# A nanobody meets a Pedobacter recombinase domain

The target is a Pedobacter protein containing a resolvase/invertase-type recombinase catalytic domain, and the sequence here may cover just one domain. The site takes in strands, neighbouring helices and loops, including the N-terminal segment.

Target sequence: MKEEKFAFGYMRVDNVHDDSVVNEKLKQLKDHCDIHKIEMPMIFAENKAVSGNFTGNAWKDLEMTLAHAEGRVQSIIVNDRDSLTKDMGVYLLKERELKEKYGVTIDIADGKSLKIDHSKGISIN

Starting nanobody: QVQLVESGGGLVQAGDSLRLSCAASGRTIDRVPLGWFRQALGKEREFVAVIISLIGKTYYTDSVKGRFTISRDNAKNTVYLQMNSLKPEDTAVYYCARVLAYLLDGVYRLIGADYWGQGTQVTVSS

A model of the two together, with the target as the first chain:
Amino acid sequence: MKEEKFAFGYMRVDNVHDDSVVNEKLKQLKDHCDIHKIEMPMIFAENKAVSGNFTGNAWKDLEMTLAHAEGRVQSIIVNDRDSLTKDMGVYLLKERELKEKYGVTIDIADGKSLKIDHSKGISIN
Amino acid sequence: QVQLVESGGGLVQAGDSLRLSCAASGRTIDRVPLGWFRQALGKEREFVAVIISLIGKTYYTDSVKGRFTISRDNAKNTVYLQMNSLKPEDTAVYYCARVLAYLLDGVYRLIGADYWGQGTQVTVSS
Repeated sequence: MKEEKFAFGYMRVDNVHDDSVVNEKLKQLKDHCDIHKIEMPMIFAENKAVSGNFTGNAWKDLEMTLAHAEGRVQSIIVNDRDSLTKDMGVYLLKERELKEKYGVTIDIADGKSLKIDHSKGISIN
Repeated sequence: QVQLVESGGGLVQAGDSLRLSCAASGRTIDRVPLGWFRQALGKEREFVAVIISLIGKTYYTDSVKGRFTISRDNAKNTVYLQMNSLKPEDTAVYYCARVLAYLLDGVYRLIGADYWGQGTQVTVSS
């Protein structure tokens, strides 16, 4: 029987008690998953004010959950890179760490995709 | 696709126990969150419990904590709701469904549910 792989969502929001802000960012993640046929059963969210650079409690819960997923999670879907960290060095180190430790990648769900194809150049979807 | 079929409802007296079953087909239950909901006559459907097998977590509405236990049997592709110390207030049609939810700083929030079963009636007499 073929084992299905999943994605986890992660988002940082200005106010977790403001349903309109939460639903807006959540819609971005769900739309990305619908377009790309990705099953995303879990989403982790937290306030920007108490998180950043992958240090928040919801991020820690996400990593603990990855450790229990036994390779069944393929990617982490996020709204945009800057909402995770403004430091490119921190981002690249975390991306490598996630791939090495859990076999997962980070997917950006901003509604536009920047593809680099050496034969075709850069396009926006 | 997943199809969900509830069973195990019935008429019992206050203080009794009852176990509901939710048989899933089409997908293994260890890959999707499954939950129990209930709807009393004249009221809105409400969340009861969810099991998220991928991370080994369960969540309950406050009114059933300590009395109800959700569990799974992967070999039978079935989720159970063990209901102990039943009260007349637990009288409802019980449904199982696939749940989409998020964890907000450790707090589970339900976003939606689908693939609703047909429901099973639980009636608790005083």

Residues are numbered sequentially along each chain, without an antibody numbering scheme. Every structure and outcome here comes from computer prediction, and none from laboratory measurement. A script chooses substitutions in the nanobody's binding loops, CDR1 to CDR3, and each variant is compared with the parent sequence, meaning the best design so far.

## Across the three binding loops

What does R27N do in CDR1?

Prediction: The variant scores about level with the parent sequence. A long, positive side chain becomes a short, neutral amide, but the model cannot place either nanobody on the target with confidence, so there are no reliable contacts to compare.

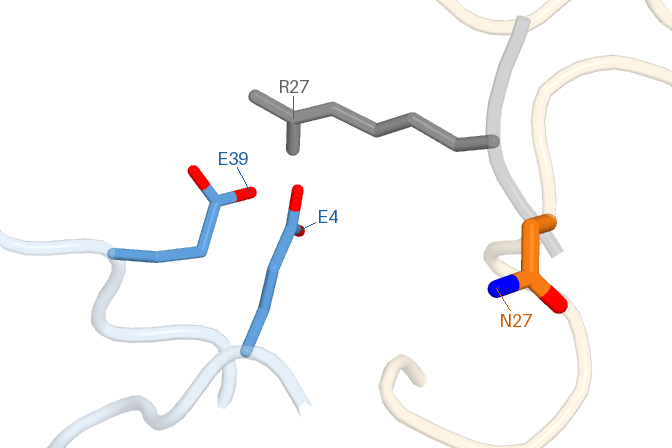
R27N near the target's Glu4 and Glu39, with the old side chain in gray, the new one in orange and target residues in blue. Throughout, dashed lines are the polar contacts of just the one model drawn; some don't hold up in repeat predictions, and the text doesn't count them.

How does L54T+Y102V, spanning CDR2 and CDR3, compare?

Prediction: Predicted affinity is essentially unchanged. Both side chains become smaller and branch close to the backbone, and the binding pose remains uncertain.

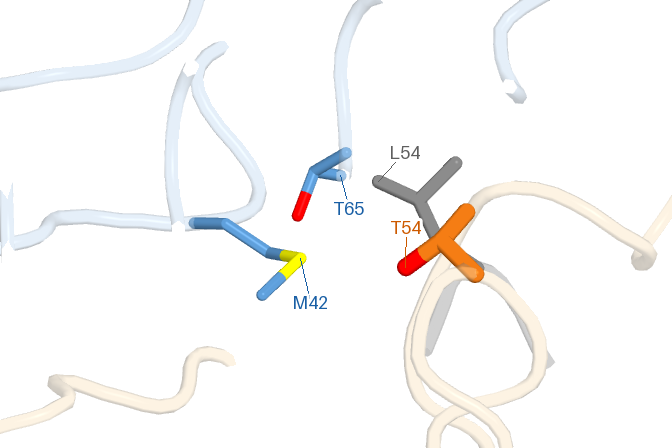
L54T with the target's Met42 and Thr65, the old binder laid onto the new pose.

What about L100Y+L103I, both in CDR3?

Prediction: The score hardly moves. Adding an aromatic ring at one position and rearranging a hydrophobic branch at the other produces no trustworthy pose.

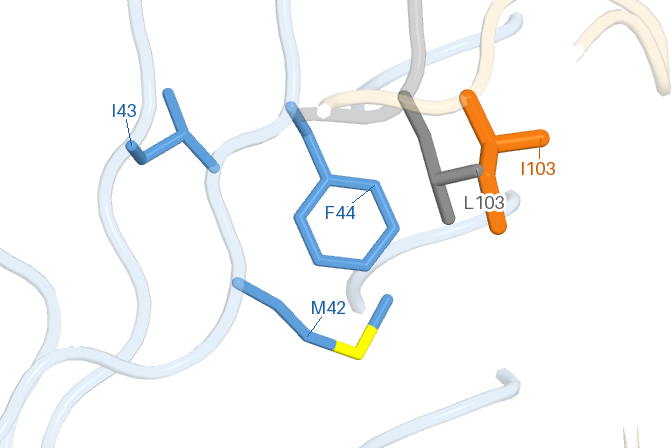
L103I beside the target's Met42, Ile43 and Phe44.

Does I52L in CDR2 make a difference?

Prediction: Predicted binding stays about the same. Leucine and isoleucine differ only in where they branch, and the nanobody's placement is unresolved with either.

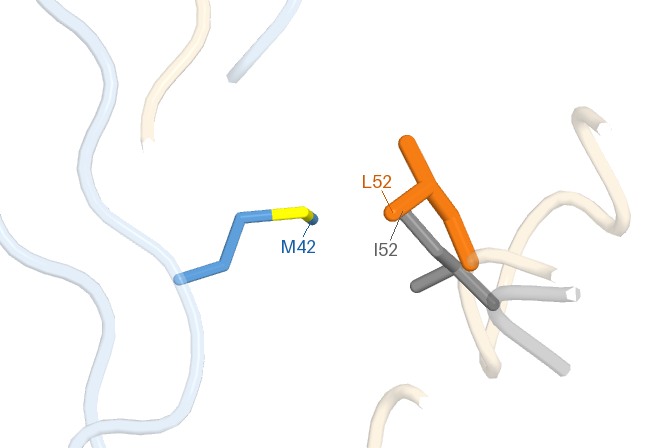
I52L and the target's Met42.

What happens with I55T, further along CDR2?

Prediction: The two sequences score alike. Threonine keeps the branched shape and adds a hydroxyl, with no dependable interface to show what that group does.

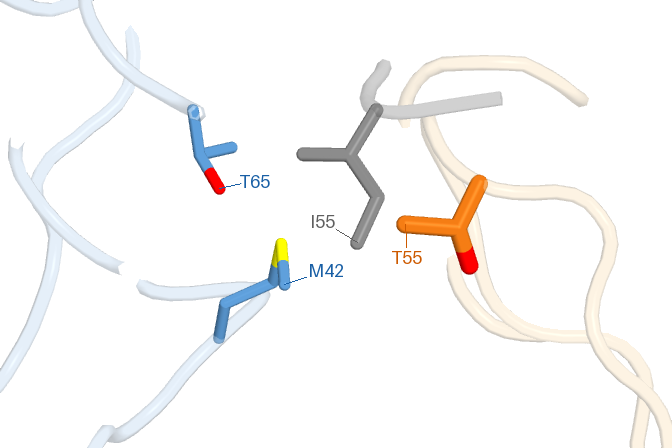
I55T with the target's Met42 and Thr65.

How does I111L fare in CDR3?

Prediction: There is no real change in predicted affinity. This swap preserves size and hydrophobicity, and leaves the pose in doubt.

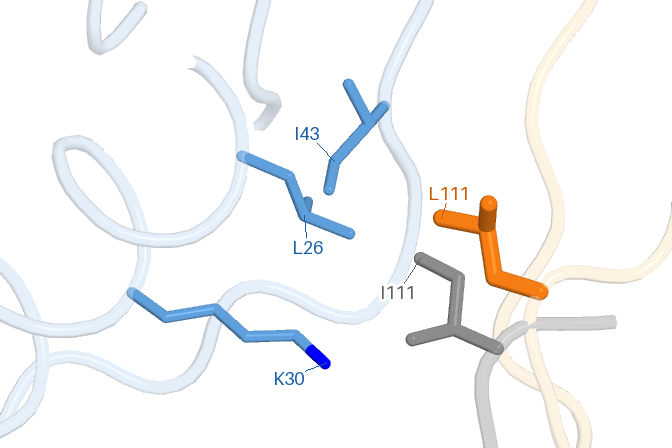
I111L near the target's Leu26, Lys30 and Ile43.

What does G106D+I111N do in the same loop?

Prediction: By the score, it is neither superior nor inferior. CDR3 gains a negative charge and a polar amide, yet the model still cannot settle on a position for it.

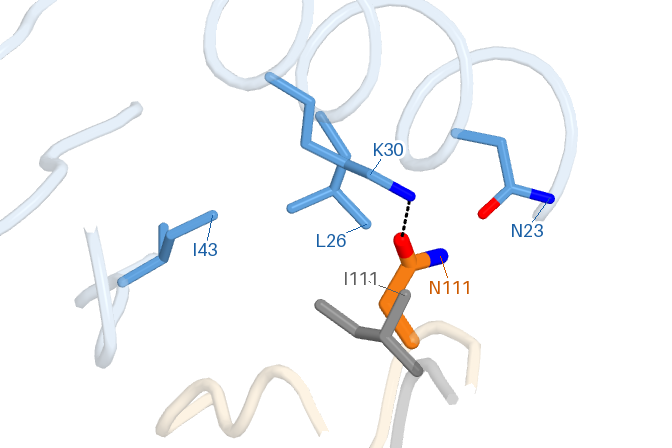
I111N with the target's Asn23, Leu26, Lys30 and Ile43.

And L100F+L103Q, also in CDR3?

Prediction: The variant ties roughly with the parent sequence, again without a credible pose, and is not kept. Such ties say little about whether a position matters once an interface forms.

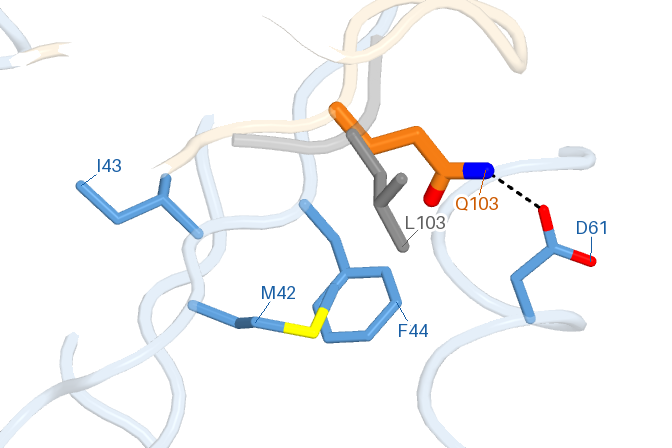
L103Q among the target's Met42, Ile43, Phe44 and Asp61.

What comes of L54F+I111V, in CDR2 and CDR3?

Prediction: Predicted affinity increases, and this variant becomes the parent sequence. The nanobody now has a pose that can be interpreted. Its Phe54 rests against the target's Phe6, Phe8 and Ala69, while its Val111 lies against Leu26 on a target helix.

An aromatic ring plausibly suits a patch with two phenylalanines, offering a broader nonpolar face than leucine. Valine supplies a compact hydrophobic contact elsewhere. The substitutions arrive together, however, so neither can take sole credit.

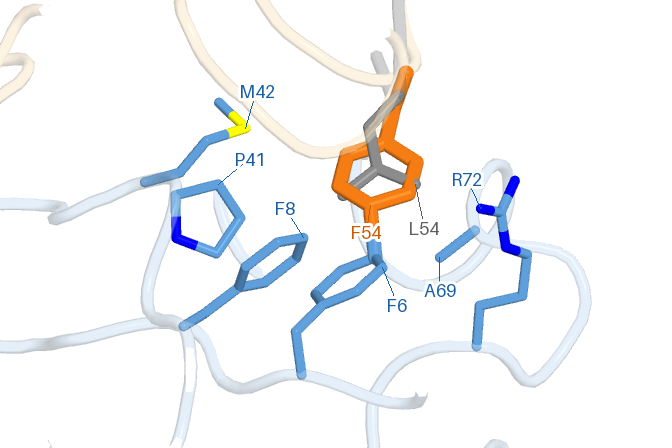
L54F with the target's Phe6, Phe8, Pro41, Met42, Ala69 and Arg72.

## Around the target's Phe6 and Arg72

How does D30S+S53L, in CDR1 and CDR2, turn out?

Prediction: It scores about the same as the parent sequence, which stays in place. The binder's Asp30 forms a salt bridge with the target's Arg72, whereas Ser30 only grazes Arg72 and Phe6. At binder position 53, serine has no consistent contact, but leucine reaches the target's Phe6 and Pro41.

The pose shifts as well. New hydrophobic packing may offset the lost charge pair, although this variant cannot separate the two effects.

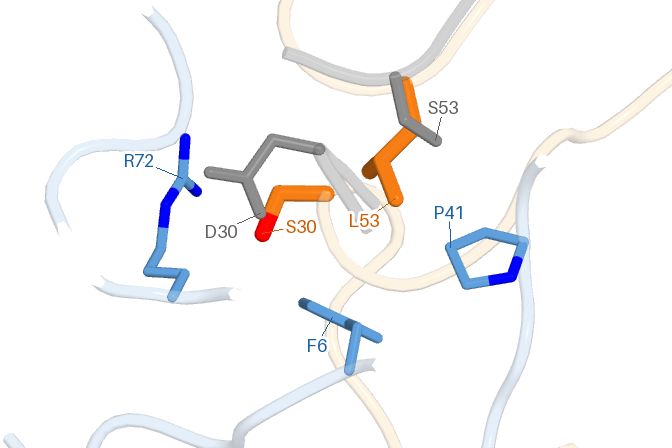
D30S+S53L near the target's Phe6, Pro41 and Arg72.

What is the effect of R31S in CDR1?

Prediction: Predicted binding is stronger, and Ser31 joins the parent sequence. The binder's Arg31 touches the target's Glu3 and Phe6, but also brings its positive charge close to Arg72. Serine keeps contact with Phe6 and meets the target's Glu39.

Removing the repulsion is a likely reason for the gain, and the smaller side chain may fit more easily. In CDR3, the binder's Asp105 also picks up a backbone-to-backbone hydrogen bond with the target's Ala45.

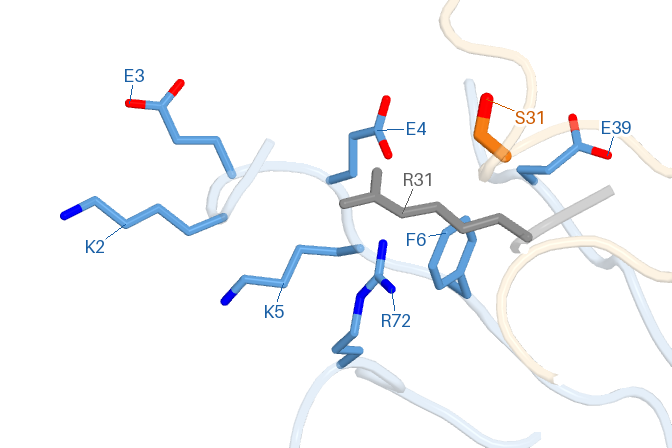
R31S with the target's Glu3, Phe6, Glu39 and Arg72.

Where does S31W+L103G, in CDR1 and CDR3, land?

Prediction: It scores far below the parent sequence and is dropped. The binder's Trp31 spreads over the target's Phe6, Phe8, Ala69, Arg72 and Val73, while its Phe54 loses Phe6. The pose shifts, bringing binder Leu100 onto the target's Pro41, Met42 and Ile43.

The binder's Gly103 keeps the backbone hydrogen bonds that Leu103 makes with the target's Ile43 and Ala45, but has no side chain to cover Phe44. Tryptophan may compete with Phe54 for one patch, and glycine may loosen CDR3. Either could be responsible, and the added contacts do not compensate.

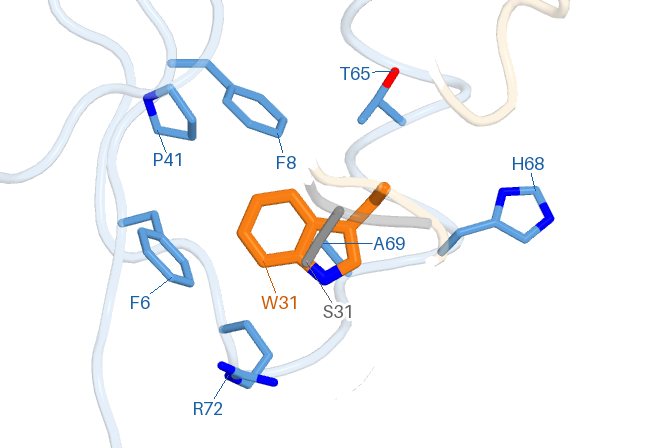
S31W with the target's Phe6, Phe8, Ala69 and Arg72, the old binder laid onto the new pose.

## The target's helices and the loops facing them

What does L100R do in CDR3?

Prediction: Predicted affinity decreases sharply, so leucine stays. The binder's Leu100 lies against the target's Lys30, whose long hydrocarbon stem can serve as a nonpolar surface. Arginine instead sets a positive charge beside the lysine's own.

Repulsion is the natural inference. The disturbance also reaches the binder's Tyr102, which loses contact with the target's Met11.

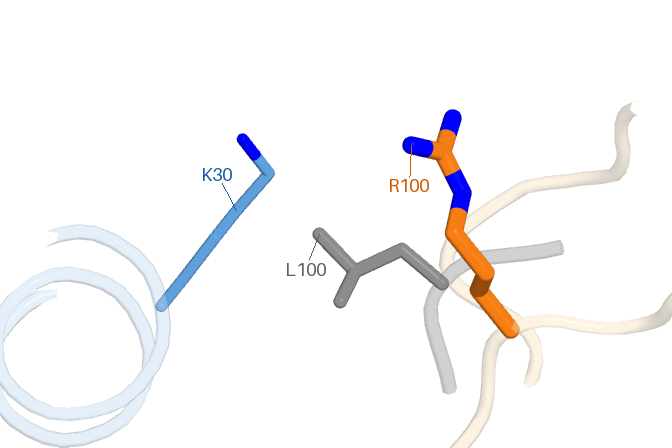
L100R beside the target's Lys30.

How does D30S fare on its own?

Prediction: The variant is far inferior by the score, and Asp30 is retained. The binder's Ser30 can hydrogen-bond to the target's Arg72, but the salt bridge is gone and the pose shifts. Over in CDR3, Tyr102 loses the target's Met11, and Asp105 loses its backbone bond to Ala45.

The charge pair seems to help hold this arrangement in place. Its loss is tolerated in D30S+S53L, but that variant has both Leu53 and Arg31, so the cost apparently depends on the surrounding sequence.

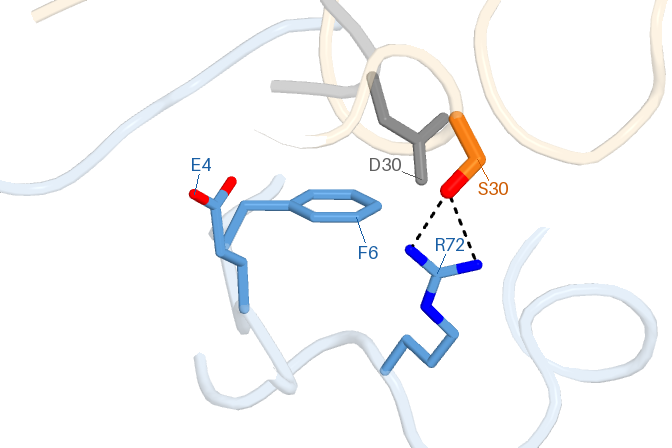
D30S with the target's Glu4, Phe6 and Arg72.

What follows from F54G+Y102H, in CDR2 and CDR3?

Prediction: Predicted binding is weaker, and the pair is discarded. The binder's Phe54 covers the target's Phe6, Phe8, Pro41 and Ala69, while glycine merely brushes Met64, Thr65 and His68. Binder Tyr102 contacts the target's Met11, Val22, Leu26 and Ile43, and the smaller, more polar histidine keeps only Leu26 and Ile43.

In the shifted pose, binder Val32 gains the target's Phe6 and Pro41, but binder Asp30 approaches the similarly charged Glu70. The binder's Pro33 and Leu104 also lose the target's Pro41 and Glu46, respectively. Reduced hydrophobic coverage probably contributes, though the blame cannot be divided between the substitutions.

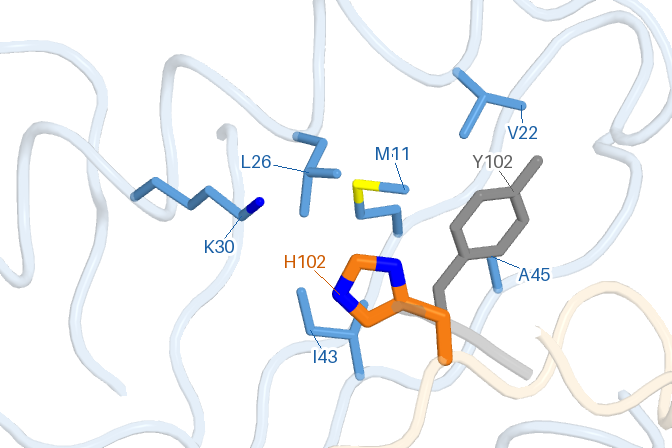
Y102H among the target's Met11, Val22, Leu26 and Ile43.

## CDR1 and the target strand from Met42 to Glu46

What happens with S31D in CDR1?

Prediction: Predicted affinity falls steeply, and serine stays. The binder's Asp31 forms a salt bridge with the target's Arg72, giving up serine's contacts with Phe6 and Glu39. The pose moves and binder Leu103 gains the target's Met42, but binder Arg27 loses its salt bridge to Glu39, and Asp105 its backbone bond to Ala45.

Asp30 already pairs with Arg72 in the parent sequence, so a second acid may pull the loop out of position. With arginine also inferior here, a small, neutral residue looks the best fit.

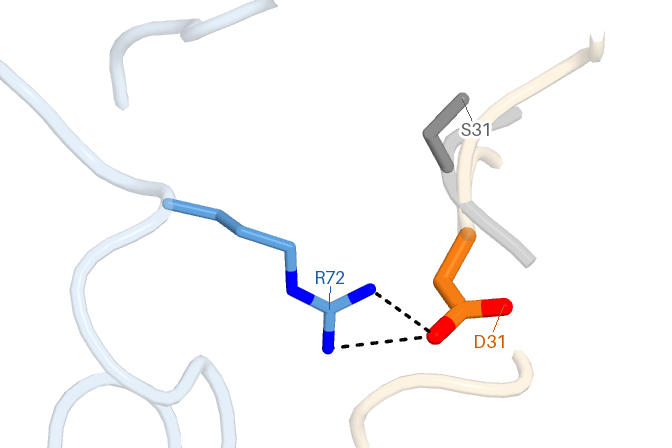
S31D and the target's Arg72, the old binder laid onto the new pose.

How does S31D+D105Y, in CDR1 and CDR3, compare?

Prediction: This variant scores well below the parent sequence, by a large margin, and is not carried forward. Binder Asp31 again trades the target's Phe6 and Glu39 for Arg72. Replacing binder Asp105 removes a negative charge next to the target's Glu46, but also the packing there and the backbone bond to Ala45.

The new Tyr105 touches the target's Val50 instead, and binder Tyr102 loses Met11. Since S31D alone is very costly, all we learn about D105Y is that it does not rescue it.

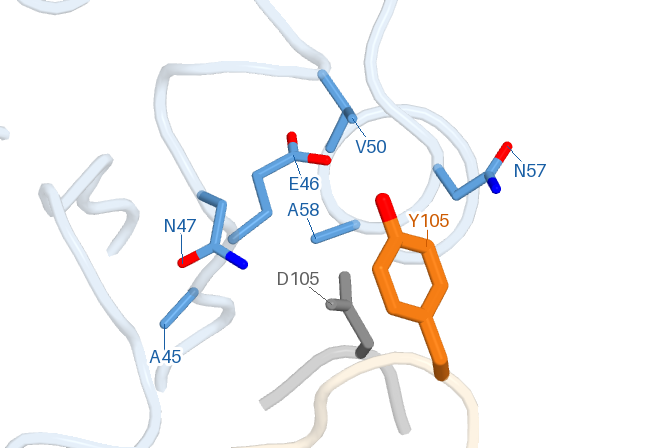
D105Y with the target's Ala45, Glu46 and Val50.

What does P33T do in CDR1?

Prediction: Predicted binding is much stronger, and the variant becomes the parent sequence. The binder's Pro33 simply rests against the target's Pro41, whereas Thr33 hydrogen-bonds to that residue's backbone. More of CDR1 engages too: Arg27 contacts the target's Glu4 and bonds to the backbone of Lys5, and the backbone of binder Thr28 bonds to Glu4.

Threonine offers a hydroxyl and lifts proline's backbone constraint, which may let the loop settle along the target's N-terminal segment. The bond between binder Asp105 and target Ala45 disappears, so it appears dispensable.

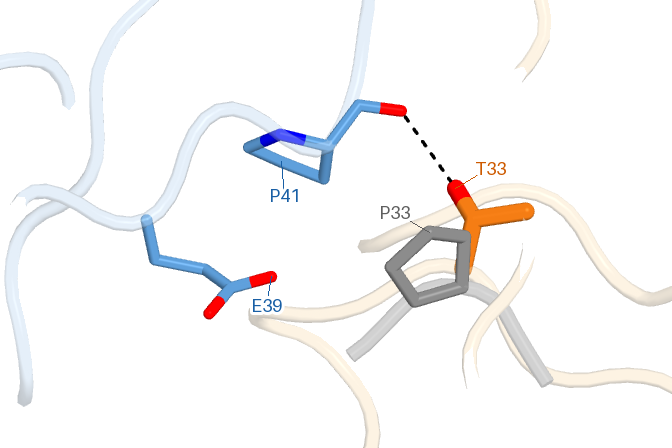
P33T near the target's Glu39 and Pro41.

## What this target wants from a binder

The best design overall carries R31S+P33T+L54F+I111V. It scores far above the starting nanobody, and its interface is predicted with confidence.

Final nanobody: QVQLVESGGGLVQAGDSLRLSCAASGRTIDSVTLGWFRQALGKEREFVAVIISFIGKTYYTDSVKGRFTISRDNAKNTVYLQMNSLKPEDTAVYYCARVLAYLLDGVYRLVGADYWGQGTQVTVSS

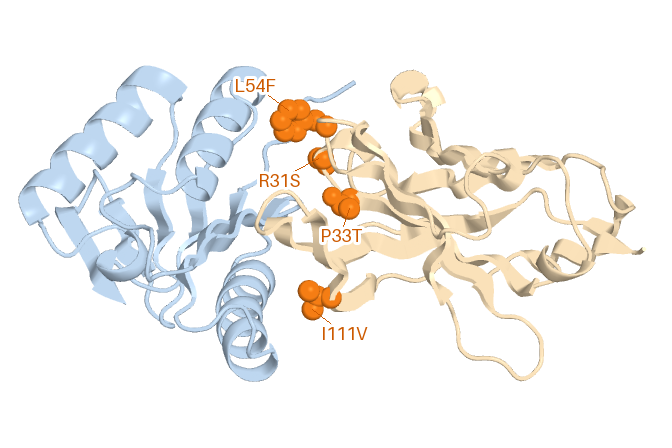
The whole final complex, with the target in pale blue, the binder in pale orange and side chains that differ from the start as orange spheres.

In CDR1, the predictions favor an acid at position 30 for the target's Arg72, a small neutral residue at 31 against Phe6, and threonine at 33 to bond with the backbone of Pro41. These preferences each rest on a single substitution. The binder's Arg27 also forms salt bridges with the target's Glu4 and Glu39 in the final model.

In CDR2 and CDR3, the predictions favor nonpolar coverage, although much of the evidence comes from paired substitutions. Aromatic Phe54 sits on the target's Phe6, Phe8, Thr65 and Ala69, and aromatic Tyr102 on its Met11, Val22, Leu26, Ile43 and Ala45. The binder's Leu100 meets the target's Lys30, and its Val111 meets Leu26. Binder Leu103 covers the target's Phe44 while pairing backbone to backbone with Ile43 and Ala45.

The predictions argue against arginine at binder position 100, either charge at 31, and removing the acid at 30 on its own. They also disfavor shrinking both aromatic residues together, or combining a bulky residue at 31 with glycine at 103. A new salt bridge or a wider contact is best judged by what happens to the rest of the interface.